# Protein edits at the interface of a helical minibinder and a fern Bet v I-like domain

The target is the Bet v I/Major latex protein domain-containing protein from *Ceratopteris richardii*, possibly one domain of it.

Target sequence: MAAVQLIQVKGEVAQPAEKVWRCLVKYMDTEVQASMPNHFTSIRNVQGPPLTPGSIVMTTYGQEFPHYKFVKFRWDEINHEEHRFKGTVIDGGLLNKHFSHLSCTFNIQPGPTAESCVMVFGIEYVDKHDHAEHHILTEEVEKFISMFEAHLCNKN

Starting design, a 68-residue minibinder: MTREQYESIVDLSEIAIKYDTPELLETAMRLIDKRLEESTDDSEENKEYKKRLRELKIVLEKHYNELQ

Predicted starting complex, target first:
């Protein structure tokens, strides 16, 4: 049985934690995808009410994320007060190609000033085969953090 | 409270109302209660934020009660 692996990807953002969380919440609203077509072609709640444990969101990706066609992500936990969430990729992304299990946690840590913070993604995975492609996970999350800071937080 | 704290609650409340989501409505109301309790600043700006959040909570309660 392949072992569960954990990696952590961090990125500092020159925005207050509350603004980063606010933008993430708006990002999950289907109206945001229209402003970033090279990154996301659709963000759609496909089961249950949005931003609620047990619900499923489906994201289809643009050319800036070439390794993903789509991802179905189930919210397992969302805490708006603590600015954290946990969820599981249940279909798509790298799940069927490289991994038999893929889940994500997110939280925000304090930055060097009150006007900055650190986005922290925890990635839990199980390799499907003996060779690991986990560097793709790190690279894509780092790209997301950079894109998020440059496009969503600064525009809002 | 900070401007970012205020705006975050307003944005979440708008999503909760748009989708008539009981869990999000409860979360928004709980966050409003927390900010009202925590904020002791007597500035005119903070008084205005508090006034607006009290008004928003009434709207959220109405939406929540209609879904029950």
């Amino acid at each position: 049985m392949a072992a569960v692996q954990l990696i952590q990807v961090k990125g500092e953002v020159a925005q207050p934690a509350e603004k980063v969380w606010r933008c993430l919440v708006k990002y999950m609203d289907t109206e945001v995808q229209a402003s970033m077509p090279n990154h996301f072609t659709s963000i759609r709640n496909v089961q249950g009410p949005p931003l609620t444990p047990g619900s499923i969101v489906m994201t289809t990706y643009g050319q800036e994320f070439p390794h993903y066609k789509f991802v179905k992500f189930r919210w397992d936990e969302i805490n708006h007060e603590e600015h954290r969430f946990k969820g599981t990729v249940i279909d798509g992304g790298l799940l069927n190609k490289h991994f038999s299990h893929l889940s994500c946690t997110f939280n925000i840590q304090p930055g060097p000033t009150a006007e900055s913070c650190v986005m922290v993604f925890g990635i839990e995975y199980v390799d499907k085969h003996d060779h690991a492609e986990h560097h793709i996970l790190t690279e894509e999350v780092e790209k997301f953090i950079s894109m998020f800071e440059a496009h969503l937080c600064n525009k809002n | 409270m900070t401007r970012e704290q205020y705006e975050s609650i307003v944005d979440l409340s708008e999503i909760a109302i748009k989708y008539d989501t009981p869990e999000l409505l409860e979360t928004a109301m709980r966050l409003i209660d927390k900010r009202l309790e925590e904020s002791t600043d007597d500035s005119e700006e903070n008084k205005e934020y508090k006034k607006r959040l009290r008004e928003l909570k009434i709207v959220l309660e109405k939406h929540y009660n209609e879904l029950q």

The structures and the changes in binding described here are all computed, by a model that scores predicted interfaces; none of them is measured.

## Helix 1 beside the target's first helix

The starting design is the first running best. The first step makes four edits in binder helix 1, p.Glu4Val/p.Glu7Arg/p.Asp11Met/p.Lys18Arg, and the combination comes out behind in the prediction. In the running best, Glu4, Glu7 and Asp11 all form salt bridges with target Arg22, and Asp11 also pairs with target Lys26. Val4 and Met11 keep nonpolar contact there but carry no charge, while Arg7 sits close to Arg22 with the same charge. Losing acids beside a basic patch probably accounts for much of the deficit, though the four edits cannot be separated. The starting design stays the running best.

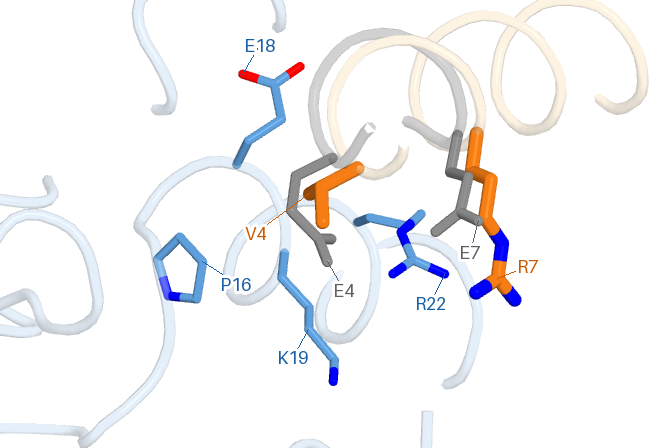
Close-up of p.Glu4Val and p.Glu7Arg with target Pro16, Glu18, Lys19 and Arg22; the old side chain is gray, the new one orange and the target's residues blue. In every panel, a dashed line is a polar contact in that particular model; the text goes by what most predictions agree on, which may be fewer bonds.

The next step is a single edit in helix 2, p.Glu26Lys, and it is computed to be neutral. Residue 26 has no steady contact with the target either as glutamate or as lysine, so even a reversal of charge has little to act on. Small shifts appear elsewhere: binder Leu24 gains contact with target Thr52, and binder Lys18 loses its salt bridge with target Glu31. The running best is unchanged.

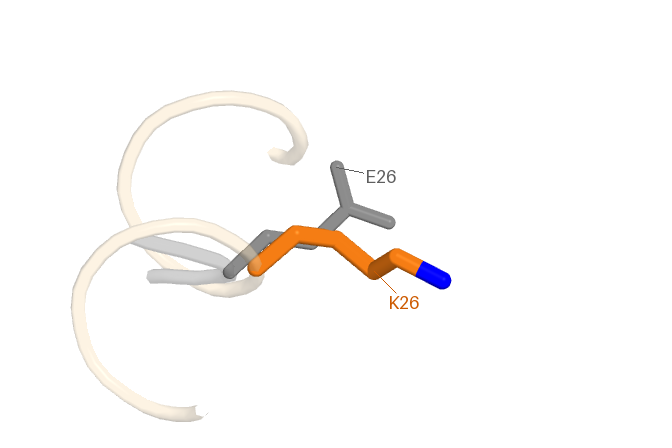
Close-up of p.Glu26Lys, with no target residue close enough to be drawn.

Four edits across both helices follow, p.Glu4Asn/p.Leu12Tyr/p.Tyr19Phe/p.Glu23Gln. Together they are expected to hurt binding badly, and the model no longer settles on a reliable placement for the binder. What can be described is therefore what the running best had: Glu4 paired with target Arg22, Leu12 against target His80, Tyr19 hydrogen-bonded to target Asp29 and resting on Pro50, and Glu23 against Thr52. Asparagine has no charge to offer Arg22, and phenylalanine lacks tyrosine's hydroxyl; either loss may contribute, but the step does not say which edit matters most. The running best stands.

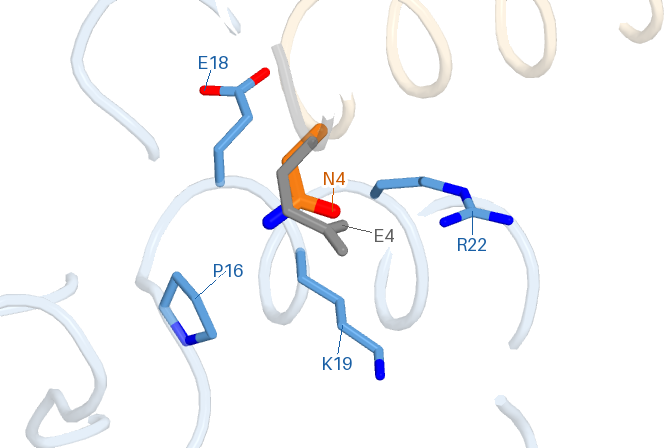
Close-up of p.Glu4Asn with target Pro16, Glu18, Lys19 and Arg22.

## The end of helix 1 and the loop after it

Near the end of helix 1, p.Lys18Arg is tried alone, and the model ranks it level with the running best. Lysine forms a salt bridge with target Glu31; arginine forms one with target Asp29 instead. One acidic partner replaces another, which plausibly explains the even result. Binder Leu24 also gains contact with Thr52, while Asp11 loses its packing against Lys26. The edit is not carried forward.

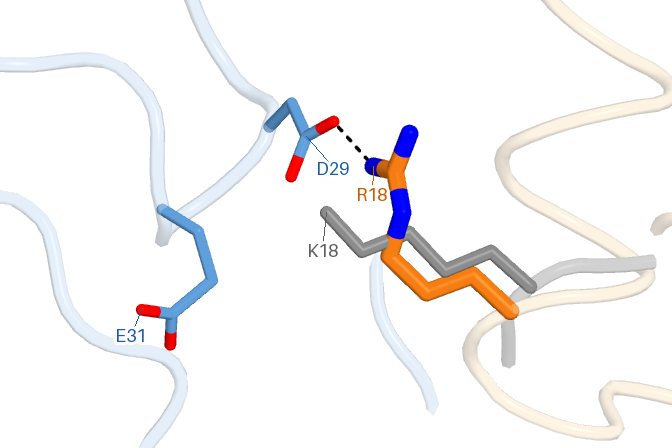
Close-up of p.Lys18Arg with target Asp29 and Glu31.

The loop between helices 1 and 2 takes the edit p.Thr21Asp, which is far less likely to bind, by the model. Thr21 rests against target Pro49 in the running best. With aspartate the predicted placement is no longer dependable, so no new contact can be read from it. A likely reason is that a full negative charge is poorly suited to a site beside a nonpolar proline. Thr21 remains.

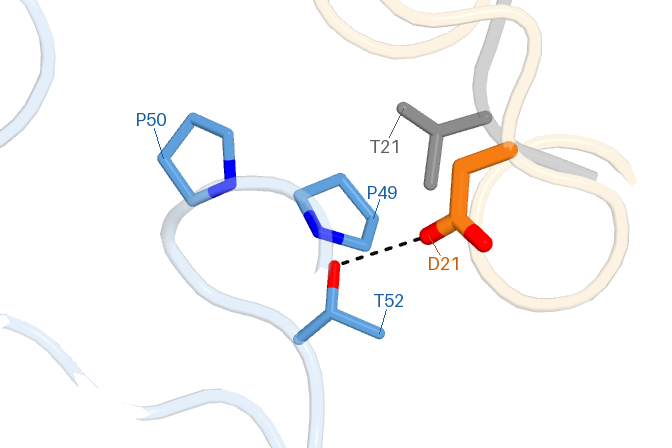
Close-up of p.Thr21Asp with target Pro49, Pro50 and Thr52.

Two residues earlier, at the end of helix 1, comes p.Tyr19Leu. It too falls far behind in the prediction, again without a trustworthy placement. Tyr19 does two jobs in the running best: it hydrogen-bonds to target Asp29 and lies against target Pro50. Leucine is nonpolar enough for a proline, but it has neither the hydroxyl nor the aromatic ring, and that is probably what the interface misses. Tyr19 is retained.

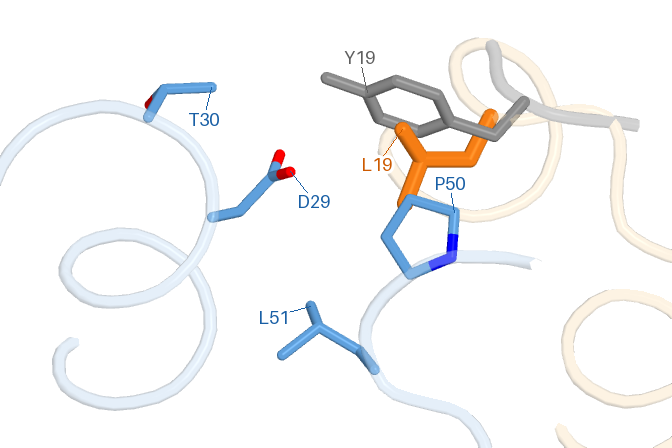
Close-up of p.Tyr19Leu with target Asp29, Thr30, Pro50 and Leu51.

The following step spreads over both helices with p.Glu4Tyr/p.Leu12Glu/p.Leu31Arg/p.Lys34Gln. The set is computed to be strongly unfavorable, and the binder's position on the target becomes uncertain. Before the edits, Glu4 pairs with target Arg22 and Lys34 with target Glu81, while Leu12 and Leu31 pack against His80 and Glu81 respectively. Tyrosine and glutamine are both uncharged, so two salt bridges would be given up at once, a plausible part of the loss. The shares of the four edits stay unknown, and the running best does not move.

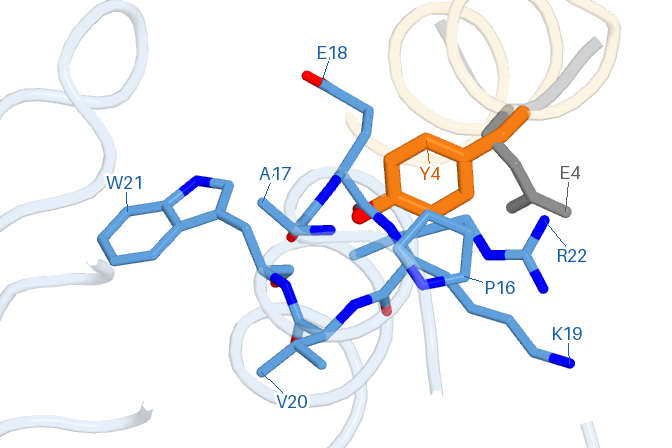
Close-up of p.Glu4Tyr, with the variant laid onto the earlier design's pose and target Pro16, Ala17, Glu18, Lys19, Val20, Trp21 and Arg22 drawn.

Another group of four, p.Glu7Asp/p.Ile15Phe/p.Lys18Glu/p.Arg35Ser, is expected to hurt binding by a large margin, and no dependable placement emerges. In the running best, Glu7 pairs with target Arg22, Lys18 with target Glu31 and Arg35, in helix 2, with target Glu18. Ile15 makes only slight contact with target Val25, Asp29 and Leu51. Glutamate at position 18 would bring a negative charge toward acidic residues, and serine at 35 has no charge to pair with Glu18. These are reasonable suspects, not isolated causes. All four original residues are kept.

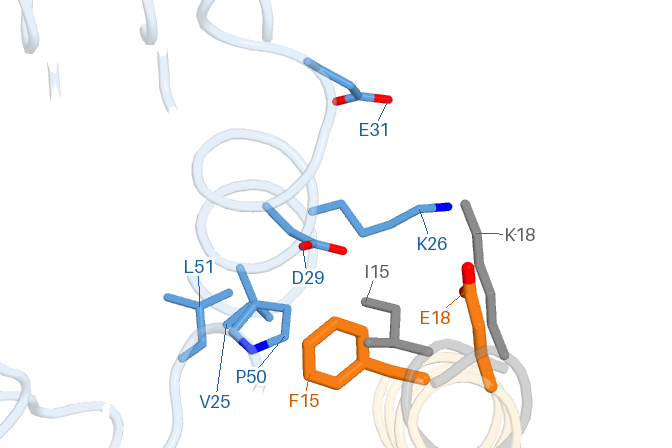
Close-up of p.Ile15Phe and p.Lys18Glu with target Val25, Lys26, Asp29, Glu31, Pro50 and Leu51.

Position 19 returns with p.Tyr19Gln, which comes out behind in the prediction, plainly but not by the widest of margins. Here the placement holds. Glutamine still packs against target Pro50, but the hydrogen bond to target Asp29 is gone, and binder Leu24 picks up contact with Thr52. Glutamine is polar yet has no ring, so it probably makes a poorer partner for this mixed proline-and-acid site. Tyr19 stays in the running best.

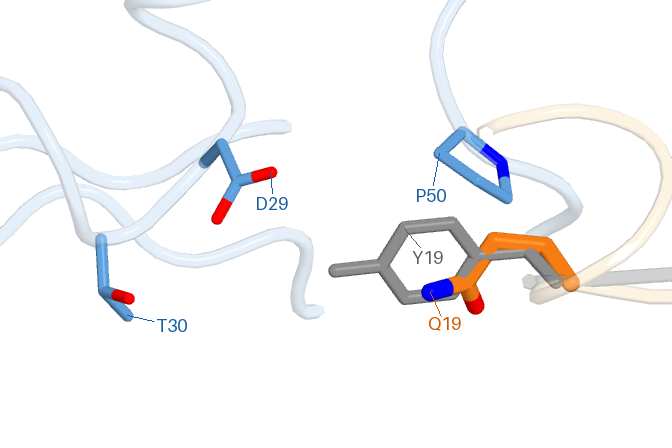
Close-up of p.Tyr19Gln with target Asp29, Thr30 and Pro50.

## From the helix 1 charges to the proline loop

The next step combines p.Glu7Met/p.Lys18Arg/p.Thr21Ser/p.Glu23Gln, and the combination comes out ahead in the prediction, becoming the new running best. Met7 gives up the salt bridge with target Arg22 but still packs against it. Arg18 forms a salt bridge with target Asp29 and also lies against Glu31. Ser21 keeps the contact with Pro49, and Gln23 the contact with Thr52. Since p.Lys18Arg alone made no difference earlier, it is unlikely to explain the gain by itself. The contacts do not show which of the others does, or whether they work only together.

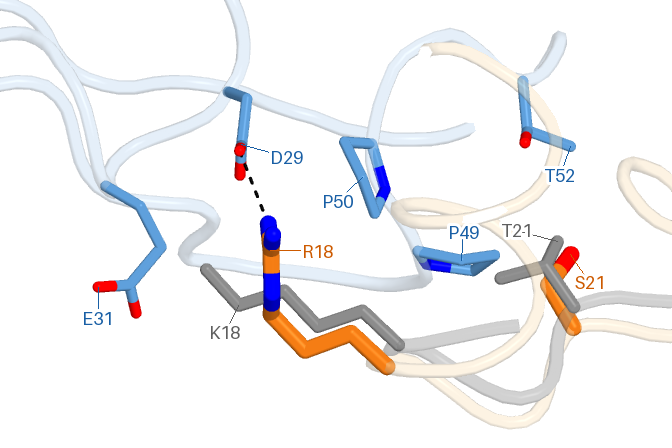
Close-up of p.Lys18Arg and p.Thr21Ser with target Asp29, Glu31, Pro49, Pro50 and Thr52.

In helix 2, p.Leu24Gln is less likely to bind, by the model. Leu24 packs on target Pro50 and Leu51. Gln24 exchanges that for hydrogen bonds, one to the backbone of Pro50 and one to Thr52. Nearby, Arg18 loses its contact with Glu31, Tyr19 its hydrogen bond to Thr30, and Thr27 its contact with His80, although Tyr19 now touches Asp29. The new polar contacts apparently do not repay the loss of a nonpolar side chain on a nonpolar surface. Leu24 is kept.

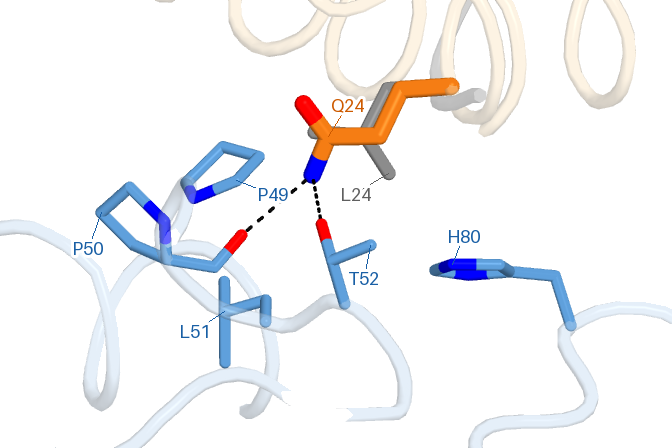
Close-up of p.Leu24Gln with target Pro49, Pro50, Leu51, Thr52 and His80.

One turn further along helix 2, p.Thr27Asp is expected to help, and it joins the running best. Both threonine and aspartate pack against target His80, so the list of contacts does not change. What changes is the charge: an acid beside a histidine can be favorable, especially if the histidine is protonated. That is a tentative reading, because no salt bridge is predicted.

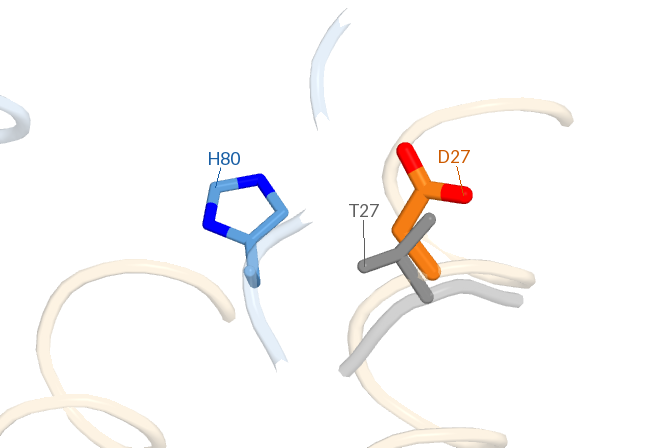
Close-up of p.Thr27Asp with target His80.

## Small edits and their surroundings

Back in helix 1, p.Ser8Thr leaves the prediction essentially where it was. Ser8 hydrogen-bonds to target Glu18 and packs on Glu18 and Arg22. Thr8 keeps the hydrogen bond and the contact with Arg22, losing only the packing on Glu18. Both residues carry a hydroxyl, which probably matters more here than one extra methyl group. Serine remains in the running best.

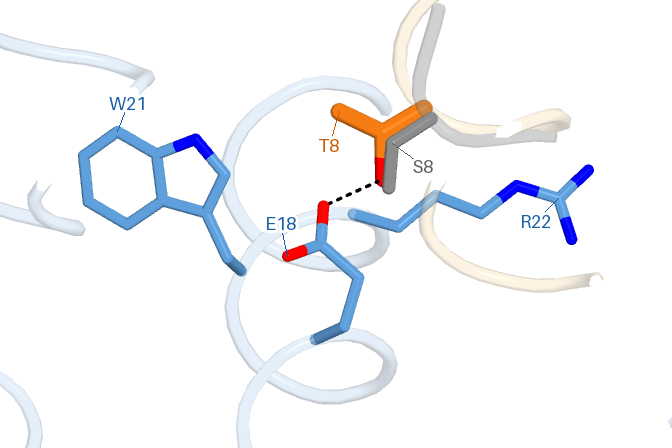
Close-up of p.Ser8Thr with target Glu18, Trp21 and Arg22.

Helix 3 is edited with p.Asn46Ser, which is computed to be favorable and is carried forward. Neither asparagine nor serine at this position has steady contact with the target. The one change at the interface is in helix 2, where the side chain of binder Arg35 gains a hydrogen bond to the backbone of target Glu81. How a distant serine would bring this about is not evident from the contacts, so the gain is best left without a firm explanation.

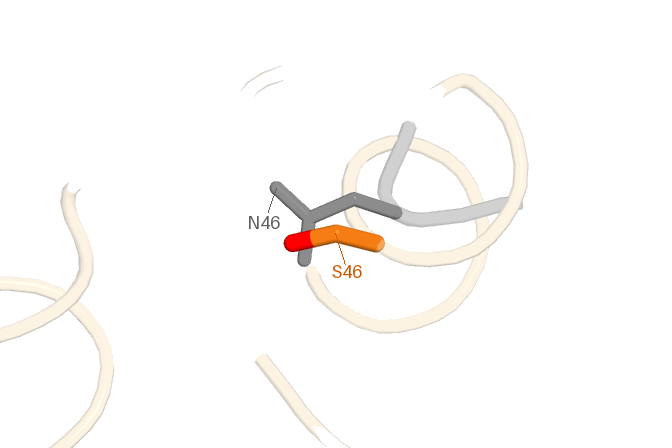
Close-up of p.Asn46Ser, with no target residue close enough to be drawn.

## The acidic positions of helix 1

At position 4, p.Glu4Leu is now isolated, and it falls far behind in the prediction. Leucine still packs on target Glu18 and Lys19 and even adds Pro16, but the salt bridge with target Arg22 disappears. Binder Asp11 gains a salt bridge with Lys26, and Leu24 loses contact with Pro50. More nonpolar contact evidently does not make up for the missing negative charge, the likeliest reason for the drop. Glu4 stays.

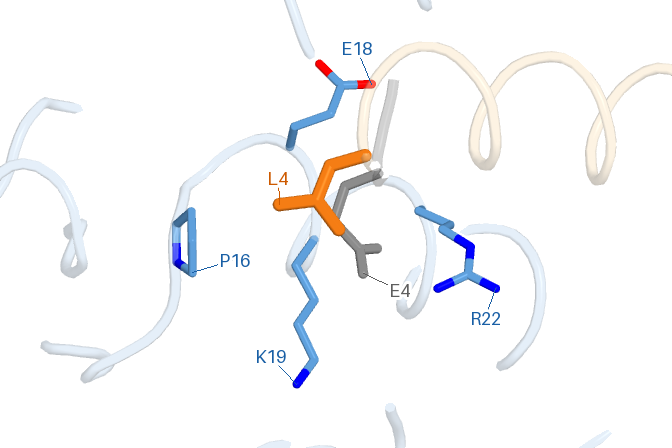
Close-up of p.Glu4Leu with target Pro16, Glu18, Lys19 and Arg22.

Four edits then come together, p.Asp11Gly/p.Ile15Gln/p.Ser21Lys/p.Lys34Asp, and by the model this version is much less likely to bind; its placement is also unreliable. The running best has Asp11 paired with target Arg22, Ile15 against Asp29, Ser21 against Pro49 and Lys34 against Glu81. Glycine removes the acid near Arg22, and aspartate at position 34 would put like charge near Glu81. Both could plausibly hurt, but the step isolates neither. The running best is unchanged.

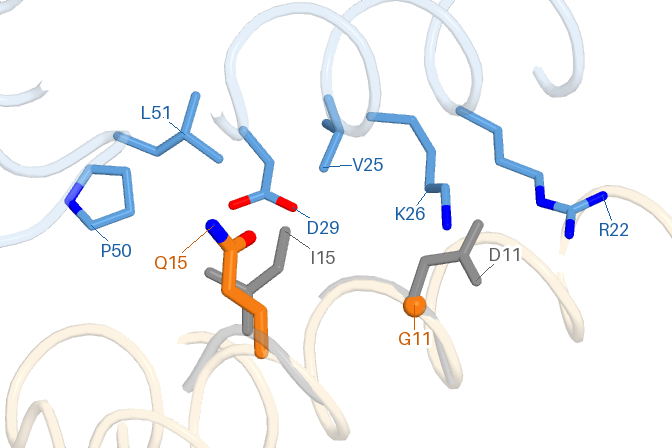
Close-up of p.Asp11Gly and p.Ile15Gln, with the variant laid onto the earlier design's pose and target Arg22, Val25, Lys26, Asp29, Pro50 and Leu51 drawn.

Position 11 is then edited alone with p.Asp11Glu, and the prediction shows no real change. Glutamate keeps both the packing and the salt bridge with target Arg22, while contact with Lys26 is lost, as is that of binder Ile15 with Asp29. The retained negative charge is the simplest explanation for the tie. Aspartate stays in place.

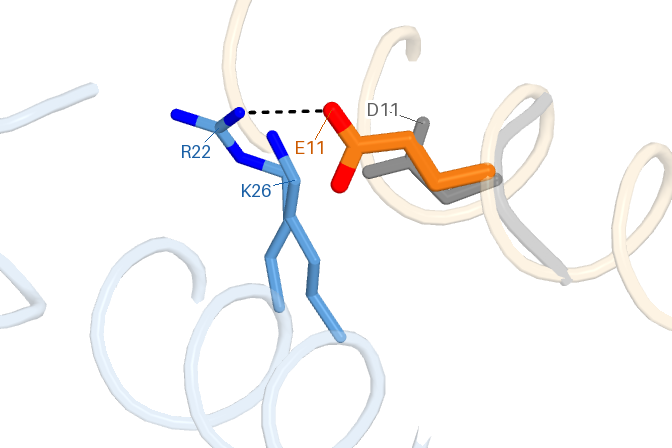
Close-up of p.Asp11Glu with target Arg22 and Lys26.

A further step joins p.Glu4Tyr/p.Ser8Gln/p.Leu12Val/p.Lys34His, and the group is expected to hurt binding severely. This time the new contacts can be read. Tyr4 packs on target Pro16, Glu18 and Lys19 but has no salt bridge with Arg22. Gln8 leaves Glu18 and Arg22, packing on Trp21 and hydrogen-bonding to the backbone of His80. Val12 and His34 keep their predecessors' contacts with His80 and Glu81. The lost charge at position 4 is a likely contributor, with the rest unresolved. The running best is retained.

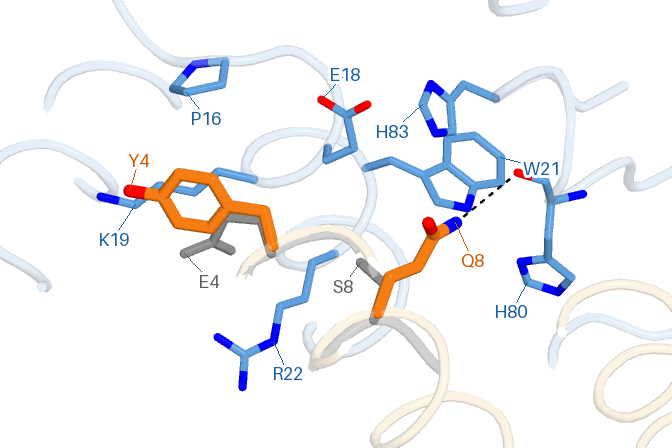
Close-up of p.Glu4Tyr and p.Ser8Gln with target Pro16, Glu18, Lys19, Trp21, Arg22, His80 and His83.

## The complete interface

The overall best design carries p.Glu7Met/p.Lys18Arg/p.Thr21Ser/p.Glu23Gln/p.Thr27Asp/p.Asn46Ser, and it is predicted to be far better than the starting design.

Final design: MTREQYMSIVDLSEIAIRYDSPQLLEDAMRLIDKRLEESTDDSEESKEYKKRLRELKIVLEKHYNELQ

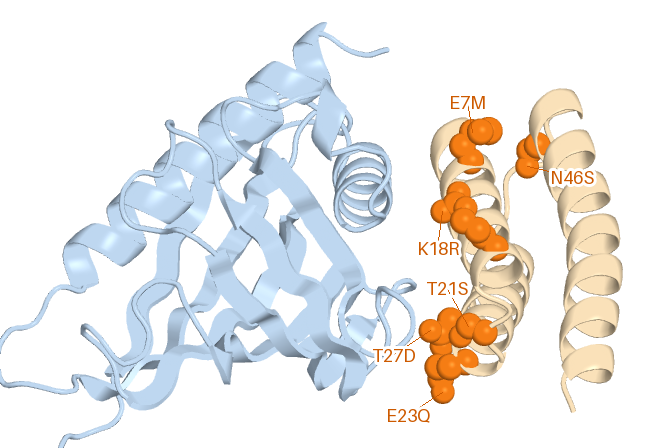
The whole final complex, with the target in pale blue, the binder in pale orange and the side chains that differ from the start shown as orange spheres.

## What this target wants from a binder

The predictions favor a binder whose first helix offers negative charge to target Arg22. Position 4 is the clearest case: every uncharged replacement of Glu4 comes out behind, and leucine does so alone. Position 11 accepts aspartate or glutamate equally, while its uncharged versions appear only in losing combinations. Position 7 is more lenient, since methionine sits there in a favorable group. Position 8 suits a small side chain with a hydroxyl, serine or threonine, near target Glu18.

At the end of helix 1, position 18 favors a positive charge facing target Asp29 and Glu31, with lysine and arginine about equal. Position 19 wants tyrosine, whose ring and hydroxyl suit Pro50 and its polar neighbors; neither leucine nor glutamine replaces it. Next to Pro49, position 21 accepts threonine or serine, and aspartate is strongly disfavored.

In helix 2, leucine at position 24 suits the nonpolar surface of Pro50 and Leu51, and aspartate at 27 is favored beside His80. Leu12, Leu31, Lys34 and Arg35 also line the interface, but their replacements were tried only in groups, so keeping them is the cautious choice, not a demonstrated need. Away from the contacts, position 26 tolerates a reversed charge, whereas serine at 46 is favored for reasons the interface does not reveal.

What to avoid, by these predictions, is removing the acid at position 4, placing a negative charge beside Pro49, and trading the nonpolar contact of Leu24 for hydrogen bonds. Extra contacts alone are a poor guide: Leu4 touches more of the target than Glu4 does, and is still predicted to bind far less well.